Student: The binder covers a largely helical patch of its target, where hydrophobic side chains lie among charged ones. The target is the THUMP domain of MJ0421, an uncharacterized protein from Methanocaldococcus jannaschii.

Target: EDIEDKILQIPEVERVLKVYFETETDFDKIVNLAEKIKDYIKEDETFAVETKKRGKHDFSSTDINIVLGAKIKDLTNASVDLNNPDKVVHVEVFKNKTYVSITP

Starting nanobody: QVQLQESGGGLVQPGGSLRLSCAASGFTFSDSAMYWVRQAPEKGLEWVSTILKSPEYKYYKDSVKGRFTVSRDNAKNTLYLQMNSLKPEDAAQYYCAKASEGSNSPYFDTGLGVYRGQGTQVTVSS

Backbone model:
Amino acid sequence: EDIEDKILQIPEVERVLKVYFETETDFDKIVNLAEKIKDYIKEDETFAVETKKRGKHDFSSTDINIVLGAKIKDLTNASVDLNNPDKVVHVEVFKNKTYVSITP
Amino acid sequence: QVQLQESGGGLVQPGGSLRLSCAASGFTFSDSAMYWVRQAPEKGLEWVSTILKSPEYKYYKDSVKGRFTVSRDNAKNTLYLQMNSLKPEDAAQYYCAKASEGSNSPYFDTGLGVYRGQGTQVTVSS
Repeated sequence: EDIEDKILQIPEVERVLKVYFETETDFDKIVNLAEKIKDYIKEDETFAVETKKRGKHDFSSTDINIVLGAKIKDLTNASVDLNNPDKVVHVEVFKNKTYVSITP
Repeated sequence: QVQLQESGGGLVQPGGSLRLSCAASGFTFSDSAMYWVRQAPEKGLEWVSTILKSPEYKYYKDSVKGRFTVSRDNAKNTLYLQMNSLKPEDAAQYYCAKASEGSNSPYFDTGLGVYRGQGTQVTVSS
């Protein structure tokens, strides 16, 4: 799973985000991306996970935020800050494909 | 109104087992993902396990994987956590939880955006 420079057109997003990871939309595959995401979040940083989901799935965007966020925290020991995080993990679920971006 | 009531905690020796239960009411249990979280003294809430509305989808914190099993009985509106091979570091107040419909702040560290019960105490000591 390589870091990719991609331009995503998403109806609710006004700017293009750099995509780090792609995967099939499968809850286990999505939350296991924490093993890759950990390399971008340092222990002394704060983060948040923000998921936007389109399509019908057996899970919600909130479920992704909770479980992926918990796995990242477990792996990095970084703190969650929902208001002013140092890093934001963006999860964009489009039916059968999921894209992850990290900003900054 | 959402109500969650945990039970089944107690004192066990290291290596022992406990089965926690959570009785749920006030919402459509079968449509909701359910969570177990815990809190040790002077620490924040820590995620332990998730079970989705399709009960075969179960997820665990790495340190409990292989020792804990989450399950649910949708006919009885009850969530379970089977805890085997308990360690002193598992000692905590255990809560079952449900995320509110809000999508903004569902992290258990903050306690925002979740419903949880009063908890049940698990103590591990010889």

How are substitutions judged?

Tutor: All structures and effects on binding here are computed, not measured. Each design is compared with the template, the best one so far. Numbering is sequential along each chain.

Student: First is S105→E + Y107→N + F108→L, in CDR3. S105 grazes target L82, Y107 contacts target N65 and L82, and F108 rests on target I66. What happens?

Tutor: The ranking is essentially unchanged, so the template stays. E105 and N107 only skim the target, while L108 keeps target I66, suggesting that this contact needs no aromatic ring.

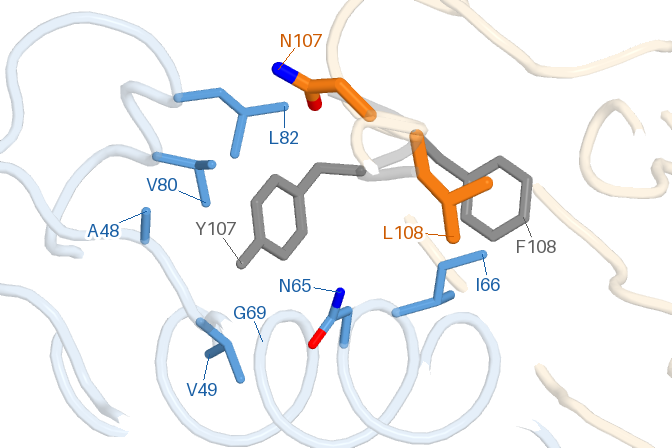
Y107→N + F108→L near target N65, I66 and L82, with old side chains gray, new ones orange and target residues blue. Throughout, dashed lines are the polar contacts of just the one model drawn; the discussion ignores those that don't recur across predictions.

Student: What about Y35→W + L52→Q? Y35, in CDR1, hydrogen-bonds to target D63 and touches I66; L52, in CDR2, meets target F27 and F59.

Tutor: This ranks far lower, and the binder cannot be placed reliably. Tryptophan may crowd the interface, or glutamine may suit the phenylalanines poorly; their effects cannot be separated.

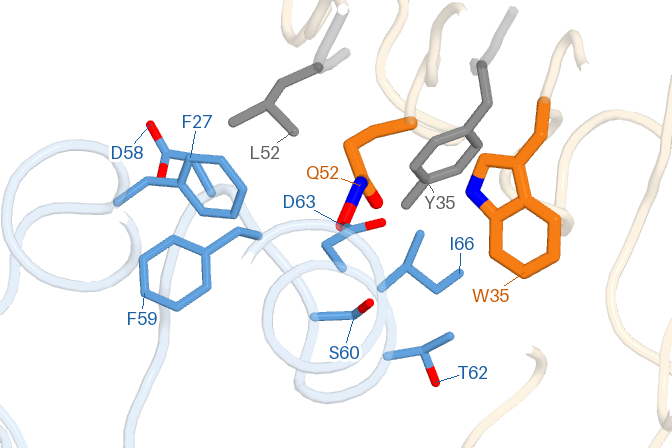
Y35→W + L52→Q with target F27, F59, D63 and I66.

Student: And N104→T + P106→V + Y107→N? N104 has no stable contact, P106 brushes target N65 and I66, and Y107 meets target N65 and L82.

Tutor: It is predicted to be harmless, but isn't kept. The T104 backbone hydrogen-bonds to target N65, V106 meets target I66, and N107 retains target L82. New contacts need not bring a net gain.

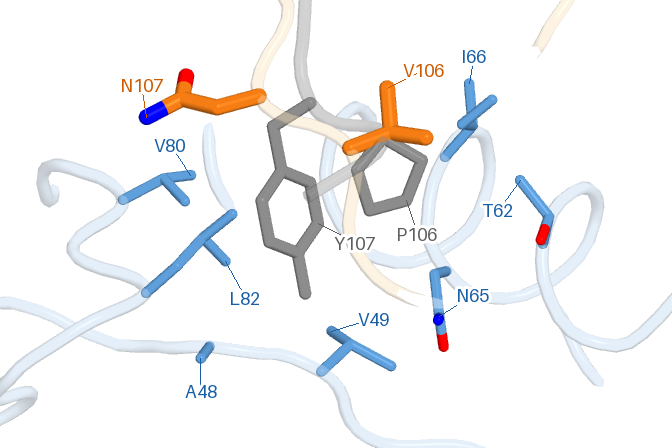
P106→V + Y107→N beside target N65, I66 and L82.

Student: Suppose it is P55→A + P106→V + Y107→N instead? P55, in CDR2, has no regular partner.

Tutor: That also ranks level with the template. The binder shifts, V106 meets target I66, and N107 hydrogen-bonds to the backbone of target V80. A55 remains free. Lost packing elsewhere, including binder W47 against target V67, may offset the gains.

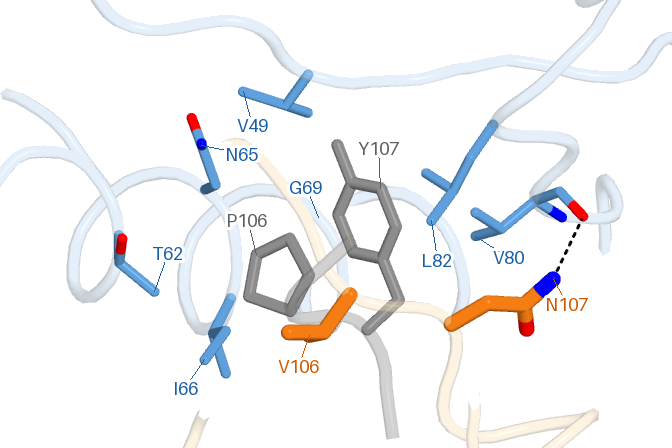
P106→V + Y107→N near target I66, V80 and L82.

Student: Next is Y35→R + S103→Q + Y107→I. The tyrosines still engage target D63, I66, N65 and L82, while S103 skims target S61 and T62.

Tutor: The calculation disfavors it. In a shifted pose, R35 touches target I66 without bonding to D63, Q103 reaches target L82, and I107 moves to target K73. The rearrangement may be costly, but no single substitution can be blamed.

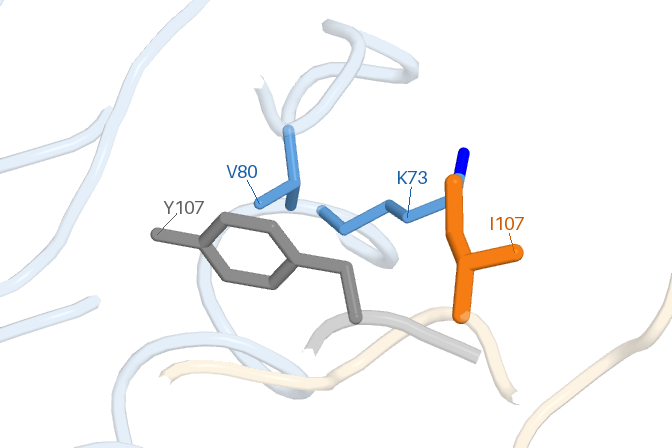
Y107→I near target K73 and V80, with the old binder overlaid on the new pose.

Student: How does Y35→A + T50→I + S105→I fare? Y35 bonds to target D63, T50 in CDR2 touches target V67, and S105 grazes target L82.

Tutor: By the score it is a tie, and the template stands. The binder shifts and A35 loses contact, but I50 meets target I66 and I105 meets target L82. Hydrophobic packing may compensate for the missing tyrosine.

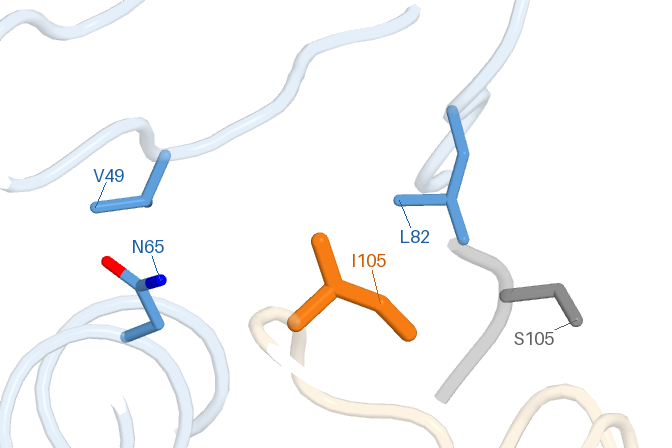
S105→I near target V49, N65 and L82, with the old binder overlaid on the new pose.

Student: What of P106→V + D109→Y? P106 brushes target N65 and I66, and D109, also in CDR3, forms a salt bridge with target K73.

Tutor: It ranks higher and becomes the template. V106 lies against target N65, Y109 spreads across target A70, K73 and V80, and binder Y59 gains a hydrogen bond to target D28. A broad ring may suit this partly nonpolar patch better than an exposed salt bridge, though valine could contribute too.

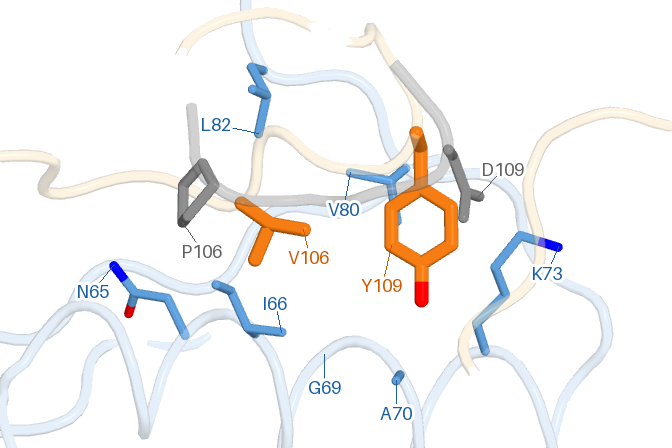
P106→V + D109→Y with target N65, A70, K73 and V80.

Student: Then V106→Y + Y109→L, replacing those very contacts?

Tutor: The calculation has no real preference, so V106 and Y109 stay. Y106 reaches target V80 and L82, while L109 keeps only target A70. Coverage gained at one position may replace what the other gives up.

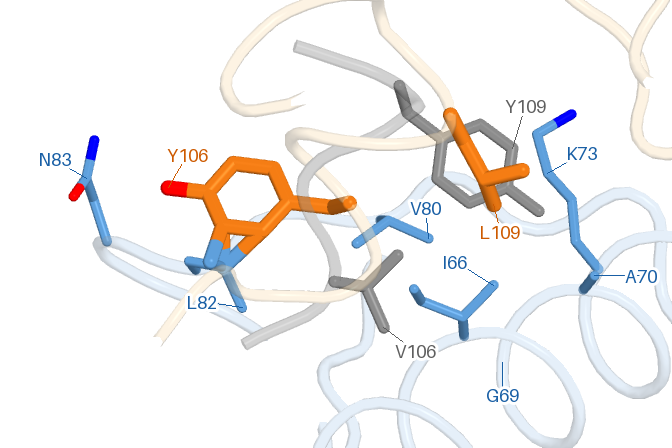
V106→Y + Y109→L beside target A70, V80 and L82.

Student: And Y35→R + S103→L? Y35 bonds to target D63, and the S103 backbone now bonds to target T62.

Tutor: This is predicted to be neutral and isn't adopted. R35 forms a salt bridge with target D63 and still touches I66, while L103 has no lasting contact. Arginine seems tolerable here, where it pairs with the acid, unlike in its earlier design.

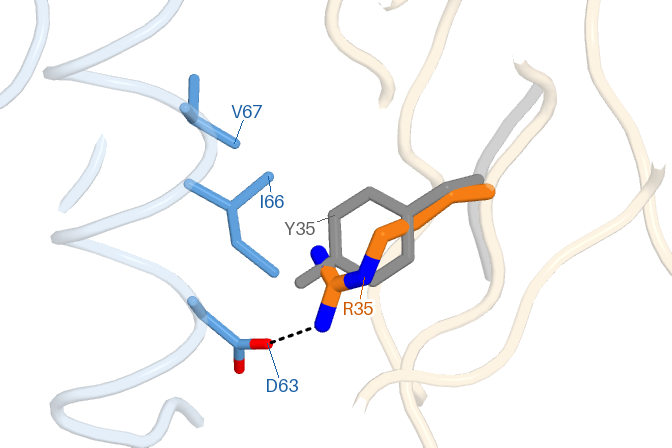
Y35→R with target D63, I66 and V67.

Student: What does A99→V + S105→Q + F108→I do? In CDR3, A99 skims target T62 and I66, S105 grazes target L82, and F108 rests on target I66.

Tutor: It is far superior by the score, making it the new template. V99 sits against target T62 and I66, Q105 against target L82, and I108 keeps target I66. Firmer packing at loose spots is a plausible reason, although the credit belongs to the set.

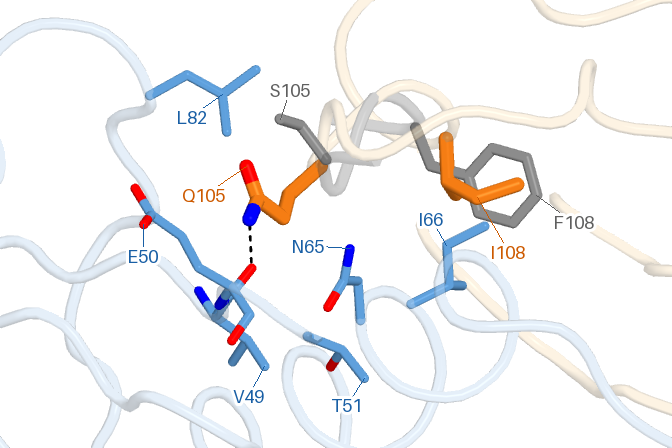
S105→Q + F108→I near target N65, I66 and L82.

Student: Consider Y59→H + S100→N. Y59, in CDR2, contacts target F27, V31 and V67 and hydrogen-bonds to D28. S100 has no stable partner.

Tutor: The calculation strongly disfavors it. H59 keeps those contacts and adds target K71, and N100 stays free, so their contacts don't explain the drop. Binder D62 does lose its backbone bond to target D74 and approaches the like-charged target E35, which might matter.

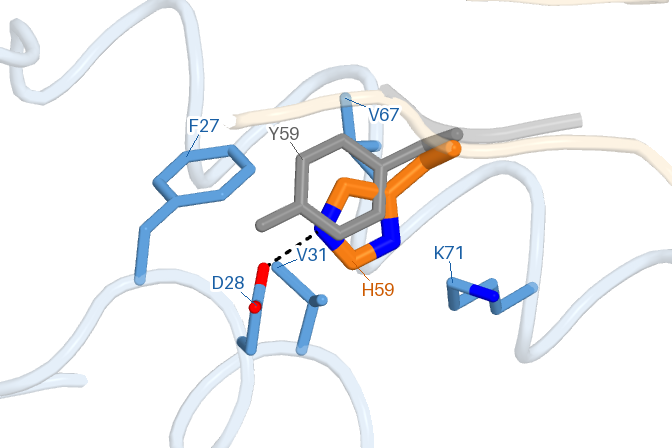
Y59→H among target F27, D28, V31, V67 and K71.

Student: How about G102→E + Y109→F? G102 makes no consistent contact, and Y109 now lies on target K73 and V80.

Tutor: That ranks lower. E102 finds no partner, while F109 moves to target I66, which binder I108 leaves. The hydroxyl may help position the ring, or the loop may need glycine's flexibility.

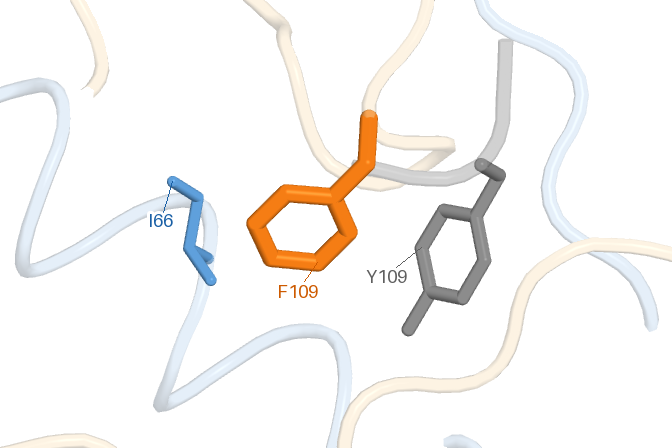
Y109→F beside target I66, with the old binder overlaid on the new pose.

Student: And G102→N + Q105→S, changing that free glycine and the glutamine on target L82?

Tutor: It is probably inferior by the score, so the template holds. N102 only brushes target T62, and S105 scarcely reaches target L82. Serine may be too short to pack there.

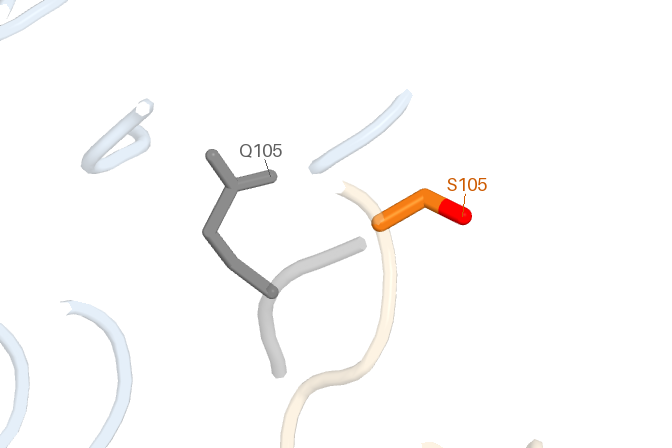
Q105→S with the old binder overlaid on the new pose and no target residue near enough to draw.

Student: What about S103→A + Q105→L? S103 grazes target T62, and Q105 still meets target L82.

Tutor: Its rank hardly differs, and it isn't carried forward. A103 skims the surface, while L105 contacts target I66, G69, A70 and V80. Binder V99 loses target T62, so this may merely redistribute packing.

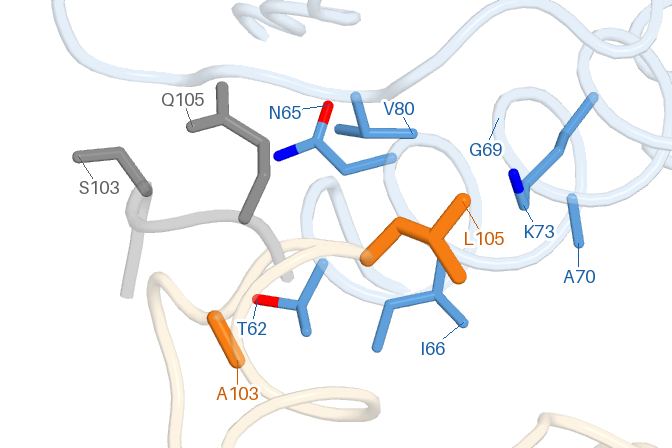
S103→A + Q105→L near target T62, I66, A70 and V80, with the old binder overlaid on the new pose.

Student: And S103→A + Y107→N? S103 grazes target T62, and in this template Y107 has no settled contact.

Tutor: The pair is predicted to be helpful, and this design becomes the template. A103 is free, N107 rests on target L82, and binder W47 and Y57 gain target K71 and F27, respectively. Removing an idle ring may let the binder settle. Earlier designs containing Y107→N only tied, so context seems to matter.

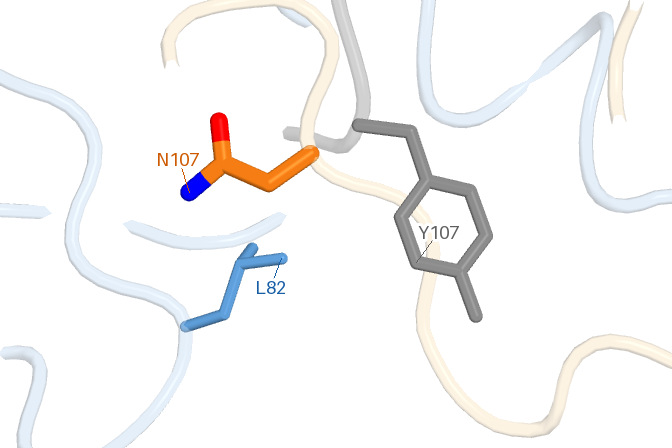
Y107→N beside target L82.

Student: What follows from Y59→V + N107→I? Y59 touches target F27, V31 and V67 and bonds to D28; N107 touches target L82.

Tutor: It ranks far lower. I107 contacts target V80 and L82. V59 retains the hydrophobic partners but loses target D28, and binder Y57 and Y60 lose contacts too. Since the histidine design kept the D28 bond and also fell, tyrosine's size and shape may matter along with its hydroxyl, though neither design isolates position 59.

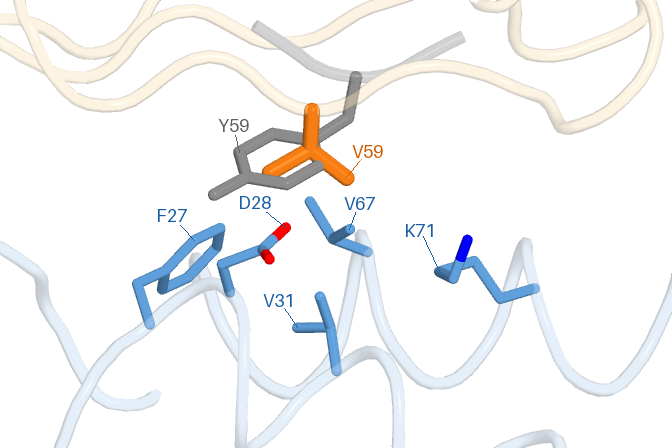
Y59→V among target F27, D28, V31 and V67.

Student: And G102→N + I108→L? G102 is unengaged, and I108 lies on target I66.

Tutor: It is neither favored nor disfavored, leaving the template in place. N102 stays free and L108 keeps target I66, which apparently accepts either isomer.

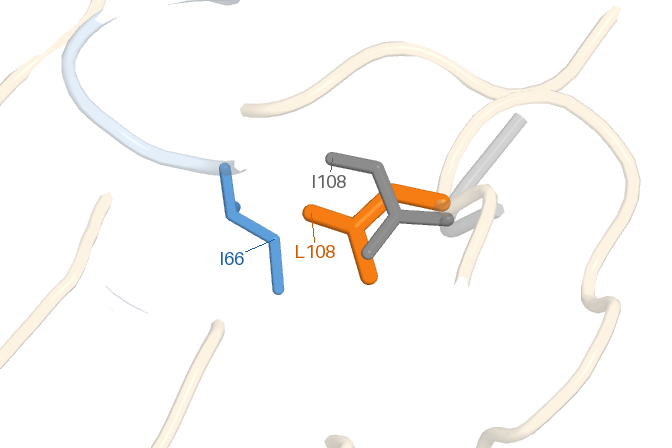
I108→L beside target I66.

Student: Which design is best overall?

Tutor: The one carrying A99→V + S103→A + S105→Q + P106→V + Y107→N + F108→I + D109→Y, all in CDR3. It ranks far higher than the start, and its interface is predicted with confidence.

Its sequence: QVQLQESGGGLVQPGGSLRLSCAASGFTFSDSAMYWVRQAPEKGLEWVSTILKSPEYKYYKDSVKGRFTVSRDNAKNTLYLQMNSLKPEDAAQYYCAKVSEGANQVNIYTGLGVYRGQGTQVTVSS

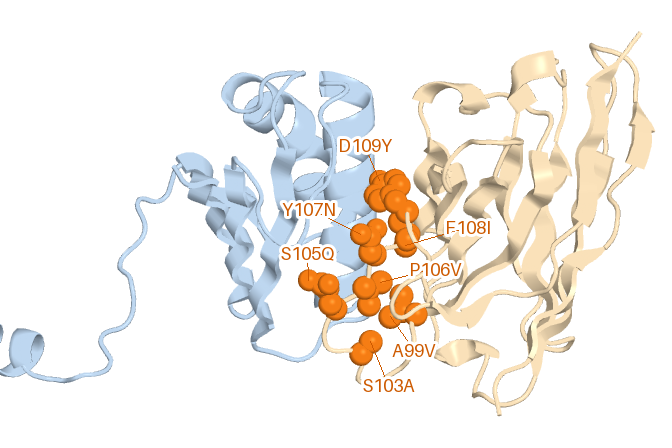
The whole final complex, with the target pale blue, the binder pale orange and side chains that differ from the start as orange spheres.

Student: So what does this target want from a binder?

Tutor: The predictions favor tyrosine at binder position 59, spanning target F27, V31 and V67 while bonding to D28, with binder L52 and Y57 also on F27. Binder Y35 supplies a hydrogen bond to target D63, though arginine or alanine is tolerated in some combinations. The framework takes part too: W47 covers target A70 and K71, while binder K61 and D62 form salt bridges with target D74 and K71, respectively.

In CDR3, they favor compact hydrophobic side chains at 99, 106 and 108 against target T62 and I66, the amides Q105 and N107 against target L82, and Y109 across target K73 and V80. They argue against shrinking binder Y59 and against the combinations Y35→W + L52→Q, Y35→R + S103→Q + Y107→I and G102→E + Y109→F. Because the substitutions come in groups, these preferences are firmer for combinations than for any single residue.